Student: What is the starting design, and how does it sit? I have an antibody Fv against a tetratricopeptide repeat protein from Cytophagales, with each chain numbered sequentially.

Target: MQEERLKILLQYLEEEPDEPFNIYGVAMEYLNSNPGKALFYLEQLLNEHPDYVPTYYHAAALYFEMEQFERAKEVYKKGIEIAHQKQNNRAYDELKRAYRMFLDEIE

Starting design: VH: QVQLQQPGAELVKPGASVKLSCKASGYTFTKYAMHWVKQRPGRGLEWIGRIAPRKDLIKYNEKFKSKATLTVDKPSSTAYMQLSSLTSEDSAVYYCARADPSALYAFRYWGQGTTLTVSS VL: QAVVTQESALTTSPGETVTLTCRSSTGAVANRYLANWVQEKPDHLFTGLIGGTDNRLPGVPARFSGSLIGDKAALTITGAQTEDEAIYFCALSTVNSAVFGGGTKLTVL

A model of the two together, with the target as the first chain:
């Protein structure tokens, strides 16, 4: 974890706390060093910015790492739906591939 | 500089409703969620719920879903909590507290509280 | 719904280190919650101290720190001062909910 970068990202979040990019940036910085805090911010994105597509891959993967398989499944499916509705073909394809790998792993 | 102004007291009769206010200043009102908290003597604090003004996203404590209604008035930077069907159990001090997402929804700033007395 | 438990009262002396704890009835705090700590001084004066379990809020003295100890969240005051005499509440939260403990009355001799 880069403490100096996290400090800067937290300052951006404080200045614009409702900006999903700022919430996402802090979540990604915590992802490896403090998964509990990362999940908190990813859940904020899921609840308050459900149209922010980048959230879904990382949130679902983190739920899978935490062995919360039903929640991971729900988040993958929702992300695929949102990516389709927004015509984000790259995210749609990436999420579908990740979801297929997830299903193969838990079966 | 951040201030949350609440009326000091409200006196109401059982069965009535009341709308408690929390006027915010010193920050951009729509950027931060507002929480509401109940304090009864000897009972500590109870979280009632929160409202995020920009999107009107509201979360309630299950215990208060049928009692409290949270709203905002963006032009006046004022949060409101309406309490319905009042009983003596609703007599308490009620606080608004501002969330700080950079500190993971910390209760950073508090109003001074409104003392609600429900009396016949 | 979780029950959040704190010591009802603790006594310390100026200069001593004191630790307040916060436990969830549903299991280890680290597994489900982030802890927040709030100070109440006389006449209903509330001030936030800690969010995110270990993040000291701006303007809060460095003697206050938050941590996890075993299954519990903890607030440690290193070098307690007489003005730290207060009631301290923890709240265990998710993004969608918060539950407060009963509060710990800290007396500083």
């Amino acid at each position: 974890m880069q403490e100096e970068r996290l400090k800067i990202l937290l300052q951006y979040l404080e200045e614009e706390p409702d900006e999903p990019f700022n919430i996402y940036g802090v979540a990604m910085e915590y992802l490896n060093s403090n998964p509990g805090k990362a999940l908190f911010y990813l859940e904020q994105l899921l609840n308050e910015h459900p149209d922010y597509v980048p959230t879904y891959y990382h949130a679902a993967a983190l739920y899978f790492e935490m062995e919360q398989f039903e929640r991971a499944k729900e988040v993958y499916k929702k992300g695929i739906e949102i990516a389709h509705q927004k015509q984000n073909n790259r995210a749609y394809d990436e999420l579908k591939r990740a979801y297929r790998m997830f299903l193969d792993e838990i079966e | 500089q951040v201030q949350l102004q609440q009326p000091g007291a409200e006196l109401v009769k059982p069965g009535a409703s009341v709308k408690l206010s929390c006027k915010a200043s010193g920050y951009t009102f729509t950027k931060y969620a507002m929480h509401w908290v109940k304090q009864r003597p000897g009972r500590g604090l109870e979280w009632i719920g929160r409202i995020a003004p920009r999107k009107d996203l509201i979360k309630y404590n299950e215990k208060f879903k049928s009692k409290a209604t949270l709203t905002v008035d963006k032009p006046s930077s004022t949060a409101y909590m309406q309490l319905s069907s009042l009983t003596s159990e609703d007599s308490a001090v009620y606080y608004c507290a501002r969330a700080d997402p950079s500190a993971l929804y910390a209760f950073r700033y508090w109003g001074q509280g409104t003392t609600l007395t429900v009396s016949s | 719904q979780a029950v959040v438990t704190q010591e009802s009262a603790l006594t310390t002396s100026p200069g001593e280190t004191v630790t307040l704890t916060c436990r969830s009835s549903t299991g280890a705090v680290a597994n489900r919650y982030l802890a927040n700590w709030v100070q109440e001084k006389p006449d209903h004066l509330f001030t936030g101290l800690i969010g995110g379990t270990d993040n000291r809020l701006p303007g809060v003295p460095a003697r206050f720190s938050g941590s996890l100890i075993g299954d519990k969240a903890a607030l440690t005051i290193t070098g307690a001062q007489t003005e730290d005499e207060a009631i301290y509440f923890c709240a265990l939260s998710t993004v969608n909910s918060a539950v407060f403990g009963g509060g710990t009355k800290l007396t500083v001799l």

Tutor: All structures and binding effects here are computed, not measured. The heavy CDR3 loop lies against the target's E14, P17, F40, Y41 and Q44. Heavy K31, R54 and R50 form salt bridges with target E16, D18 and E48, respectively. Light D54 and N55 hold target K37, while light L34 and V95 rest on target F40.

Student: What happens with light G52Y and D54R?

Tutor: This mutant is predicted to be severely damaging. Light G52 grazes target K37 and light D54 pairs with it. The mutant has no reliable pose, but added bulk and a positive charge beside that lysine are plausible causes.

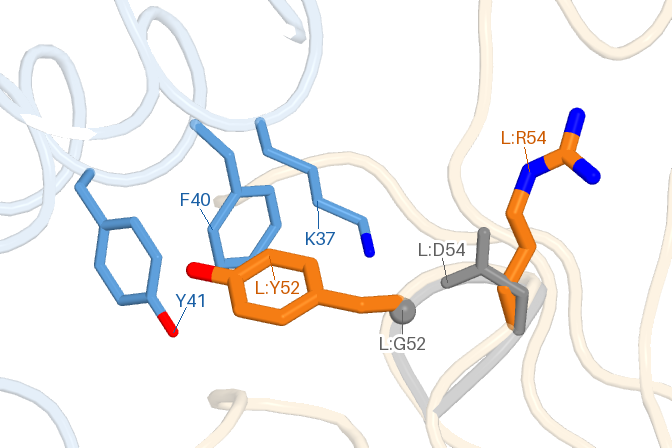
Light G52Y and D54R overlaid on the earlier pose near target K37, F40 and Y41, with old side chains gray, new ones orange and target residues blue. Throughout, dashed lines are the polar contacts of just the one model drawn; the discussion ignores those that don't recur across predictions.

Student: How about heavy A52Y, S102T and L104A?

Tutor: The calculation strongly favors it, making it the running best. Heavy Y52 reaches target D18, where alanine had no steady contact. Heavy T102 keeps serine's contacts and adds target L10 and L13, which probably suit its methyl group. Heavy A104 gives up leucine's packing on target K37 and Y41, but keeps F40 and gains a backbone hydrogen bond to Y41. The heavy K31 salt bridge is lost. No single change can take the credit.

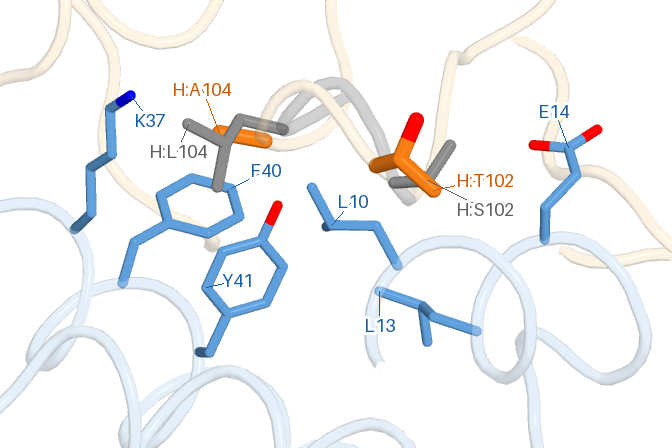
Heavy S102T and L104A with target L10, L13, E14, K37, F40 and Y41.

Student: From there, what about heavy Y52F, A104P and Y105H?

Tutor: They are strongly disfavored. Heavy F52 still touches target D18. Heavy P104 packs on target F40 and Y41 but, lacking an amide hydrogen, loses the backbone bond to Y41. Heavy H105 keeps target F40 without tyrosine's hydrogen bonds to Q44 and E48, and heavy T102 loses target L13. The loop probably fits less well overall.

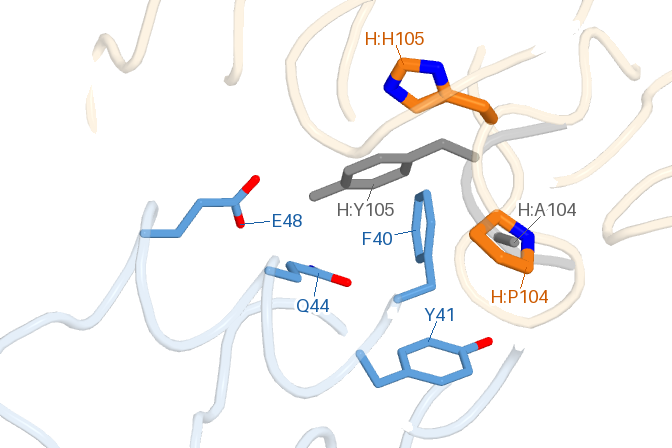
Heavy Y105H and A104P with target F40, Y41, Q44 and E48.

Student: And heavy Y52R, R54F and P101L?

Tutor: Predicted damage is large, and no convincing pose emerges. In the running best, heavy Y52 and R54 meet target D18, while heavy P101 packs on target P17 and bonds through its backbone to Y41. Losing the R54 salt bridge or proline's rigidity could each matter.

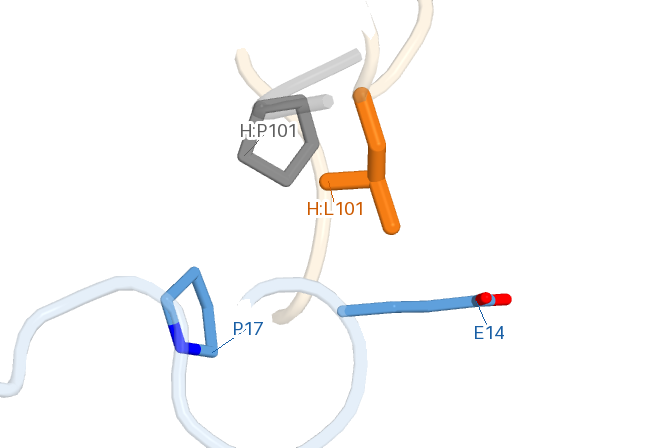
Heavy P101L with target E14 and P17.

Student: What do heavy Y105Q with light N31D and V95P do?

Tutor: The calculation disfavors them. Heavy Q105 keeps target F40 but loses Q44 and E48. Light P95 covers target F40, E43 and Q44 as valine does, and light D31 only brushes target M66 and Q68. The lost tyrosine contacts may contribute, as may adding an acid against an acidic target.

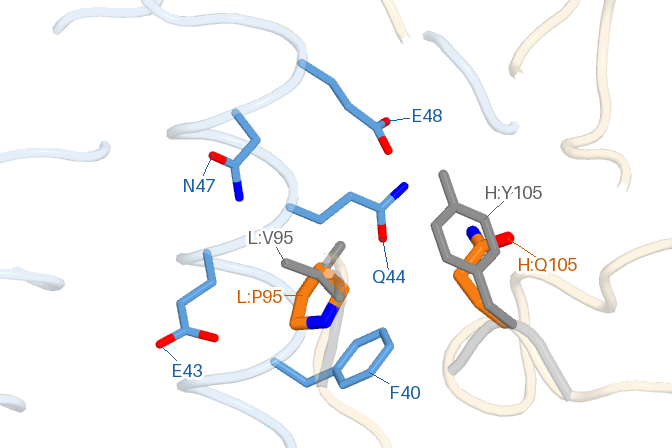
Light V95P and heavy Y105Q with target F40, E43, Q44, N47 and E48.

Student: Suppose we take heavy A104G and Y105L with light V95I?

Tutor: That is predicted to be tolerated, about level with the running best, which stays. Heavy G104 keeps the backbone bond to target Y41 but leaves F40. Heavy L105 packs on target F40 without reaching Q44 or E48, and light I95 matches valine's contacts. New hydrogen bonds from heavy Y32 and light N31 to the backbone of target E14 and G36 may compensate. So tyrosine's hydrogen bonds are dispensable in this combination.

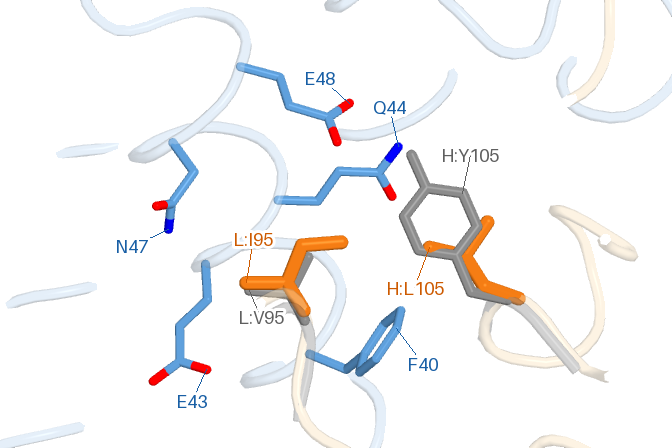
Light V95I and heavy Y105L with target F40, E43, Q44, N47 and E48.

Student: What about heavy Y105M with light D54L and N55L?

Tutor: This mutant is heavily disfavored and cannot be placed with confidence. Leucines cannot supply the salt bridge and hydrogen bond that light D54 and N55 give target K37. That seems a likelier cause than losing heavy Y105, though the changes are not separated.

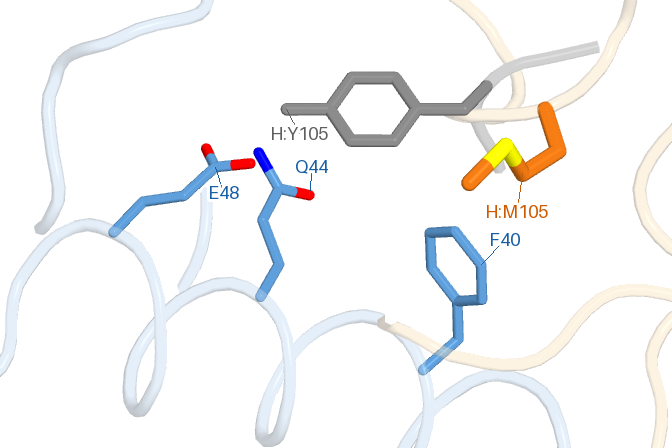
Heavy Y105M overlaid on the earlier pose near target F40, Q44 and E48.

Student: How do heavy P101I and T102Y with light L34W fare?

Tutor: They are predicted to be very damaging, leaving the pose uncertain. Heavy P101 normally sits on target P17, heavy T102 on target L10, L13 and E14, and light L34 on target K37 and F40. Each replacement is larger, so crowding is a reasonable guess.

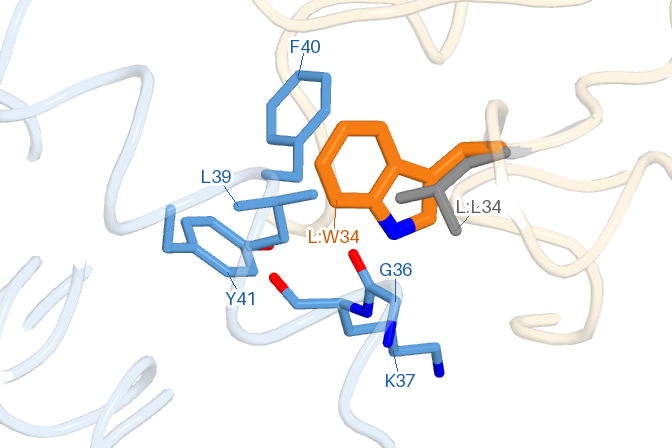
Light L34W overlaid on the earlier pose near target G36, K37, L39, F40 and Y41.

Student: And heavy Y32R, Y52F and T102Y?

Tutor: These are also strongly disfavored, with no dependable pose. They replace heavy Y32, which hydrogen-bonds to target E14, and heavy Y52, which rests on target D18. Both mutants carrying heavy T102Y lose their pose, hinting that a ring is too large beside target L10 and L13.

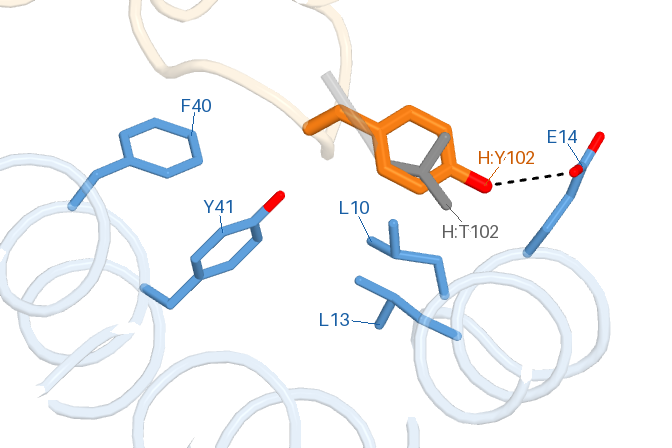
Heavy T102Y with target L10, L13, E14, F40 and Y41.

Student: What comes of heavy R54S with light N31G and N55K?

Tutor: The calculation disfavors this by a wide margin. Heavy S54 scarcely reaches target D18, so the salt bridge goes. Light K55 drops the hydrogen bond to target K37, perhaps repelled by it, and just grazes L10. Light G31, like asparagine, hardly meets target M66. Gains elsewhere, including a heavy Y52 hydrogen bond to target D18, evidently fall short.

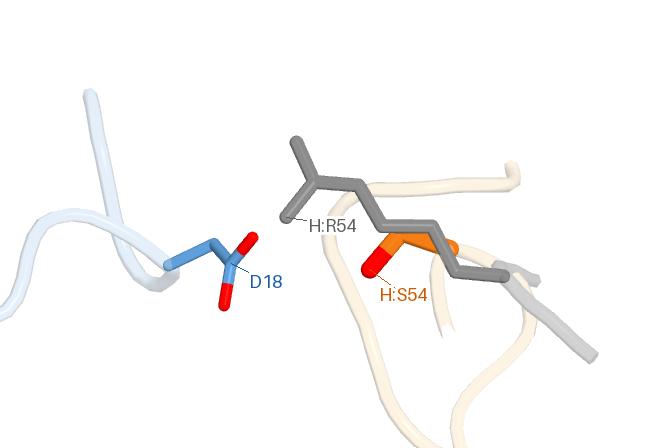
Heavy R54S with target D18.

Student: What about heavy K55R and light A30S?

Tutor: The pair is predicted to be advantageous and becomes the running best. Heavy K55 has no steady contact by this stage, whereas arginine forms a salt bridge with target D18 and hydrogen bonds to H49 and the E48 backbone. Light S30 adds only a faint touch on target G36. Arginine's reach and multiple donors probably explain the gain, although it is not tried alone.

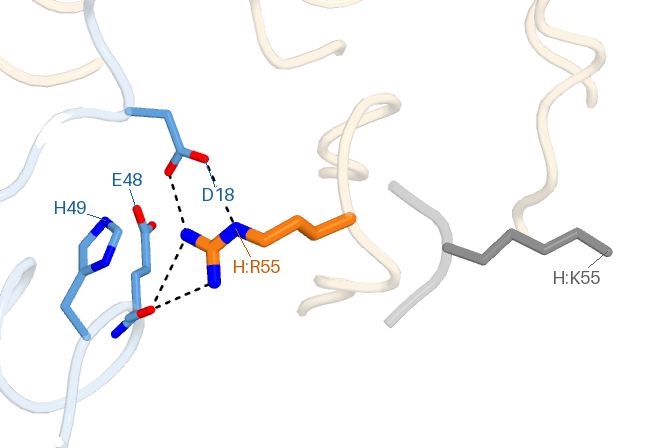
Heavy K55R, with the old binder overlaid on the new pose, near target D18, E48 and H49.

Student: On that background, how are heavy L57T with light G52R and D54S?

Tutor: Severely damaging, the prediction says, with no trustworthy pose. Heavy L57 packs on target E48, which threonine may not reach. The light changes remove the acid paired with target K37 and put a positive charge nearby, which should suit that lysine poorly.

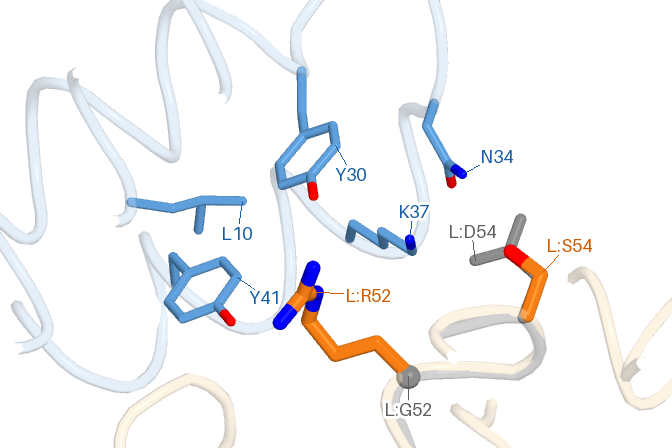
Light G52R and D54S overlaid on the earlier pose near target L10, Y30, N34, K37 and Y41.

Student: And heavy T102N with light L34R and D54S?

Tutor: They are strongly disfavored, again without a settled pose. Asparagine is a more polar partner for target L10 and L13 than heavy T102. Light L34 packs on target G36, K37 and F40, so arginine would bring like charge toward K37 just as its salt bridge to light D54 disappears.

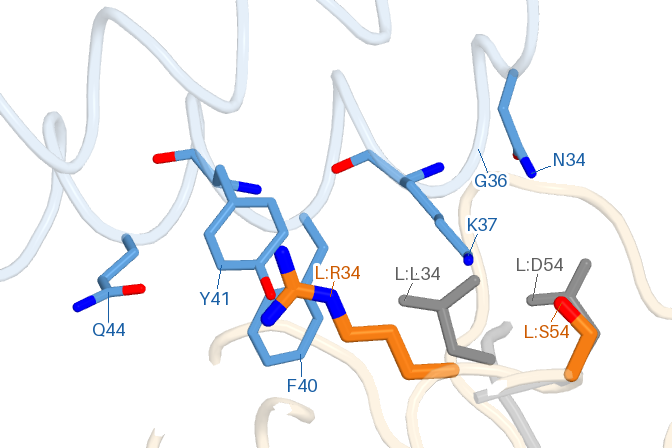
Light L34R and D54S overlaid on the earlier pose near target N34, G36, K37, F40, Y41 and Q44.

Student: What happens with heavy Y52L and light R32T and T94N?

Tutor: The calculation favors this mutant, so it becomes the running best. Heavy L52 packs on target D18 as tyrosine did. Light T32 newly grazes target Q68, and light N94 remains marginal at target F40 and E43. Elsewhere, heavy K31 regains its salt bridge to target E16, and heavy Y32 gains target P17 and the E14 backbone. Hydrogen bonds from heavy K31 to target E14 and light N96 to target N47 disappear. The changed residues' own contacts do not explain the improvement.

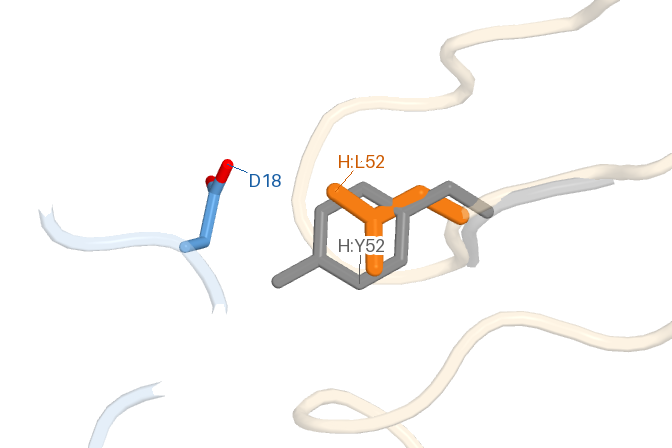
Heavy Y52L with target D18.

Student: How about heavy Y105A and light L34Y?

Tutor: Predicted damage is severe, and the pose is unresolved. Both original residues pack on target F40. Alanine probably leaves a gap there and cannot reach target Q44 or E48, while tyrosine may crowd target G36 and K37.

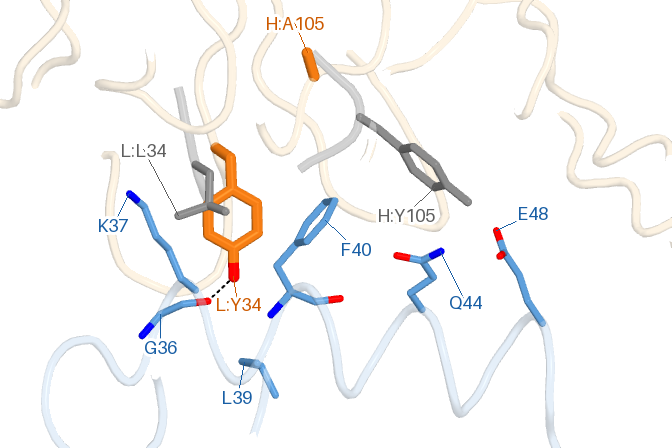
Light L34Y and heavy Y105A with target G36, K37, L39, F40, Q44 and E48.

Student: And heavy L52R with P101I?

Tutor: That is strongly disfavored. Heavy R52 trades target D18 for a salt bridge with E48, and heavy I101 keeps proline's contacts while adding target L13. However, heavy K31 loses target E16, and heavy Y32 loses target P17 and the E14 backbone. The new contacts may come at the cost of displacing heavy CDR1.

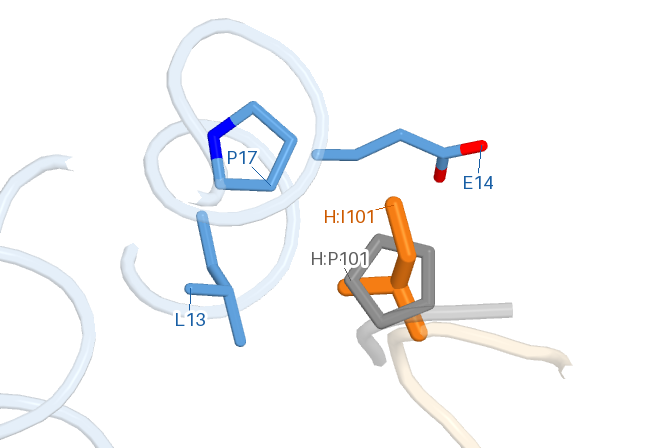
Heavy P101I with target L13, E14 and P17.

Student: Which design is best overall?

Tutor: The one carrying heavy A52L, K55R, S102T and L104A with light A30S, R32T and T94N. It is predicted to be far better than the start, with a confidently modelled interface.

Final design: VH: QVQLQQPGAELVKPGASVKLSCKASGYTFTKYAMHWVKQRPGRGLEWIGRILPRRDLIKYNEKFKSKATLTVDKPSSTAYMQLSSLTSEDSAVYYCARADPTAAYAFRYWGQGTTLTVSS VL: QAVVTQESALTTSPGETVTLTCRSSTGAVSNTYLANWVQEKPDHLFTGLIGGTDNRLPGVPARFSGSLIGDKAALTITGAQTEDEAIYFCALSNVNSAVFGGGTKLTVL

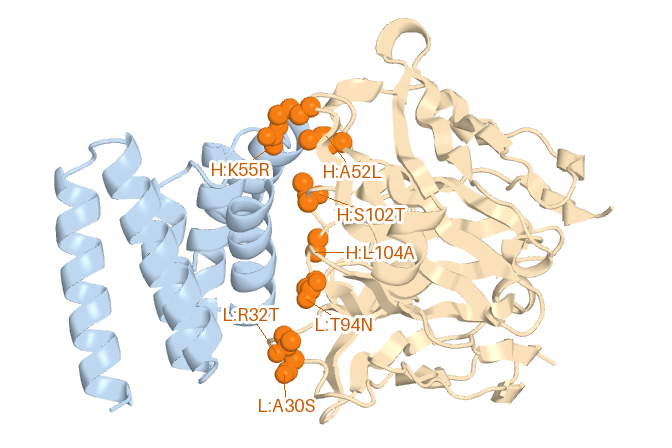
The final complex, with the target pale blue, the binder pale orange and side chains differing from the start as orange spheres.

Student: So what does this target want from a binder?

Tutor: The predictions favor positive side chains at heavy 31, 50, 54 and 55, facing target E16, D18 and E48, with leucine at heavy 52 and tyrosine at heavy 32. Target K37 calls for an acid at light 54 and a neutral polar partner at light 55.

In the center, they favor compact heavy P101, T102 and A104, all bonding through their backbone to target Y41. Target F40 suits hydrophobic cover from light L34, light V95 and heavy Y105, although leucine at heavy 105 is tolerated in one combination.

They argue against positive charge near target K37, replacing heavy P101 or R54, and large rings at heavy 102 or light 34. Every mutant combines changes, so these preferences for individual positions remain inferences.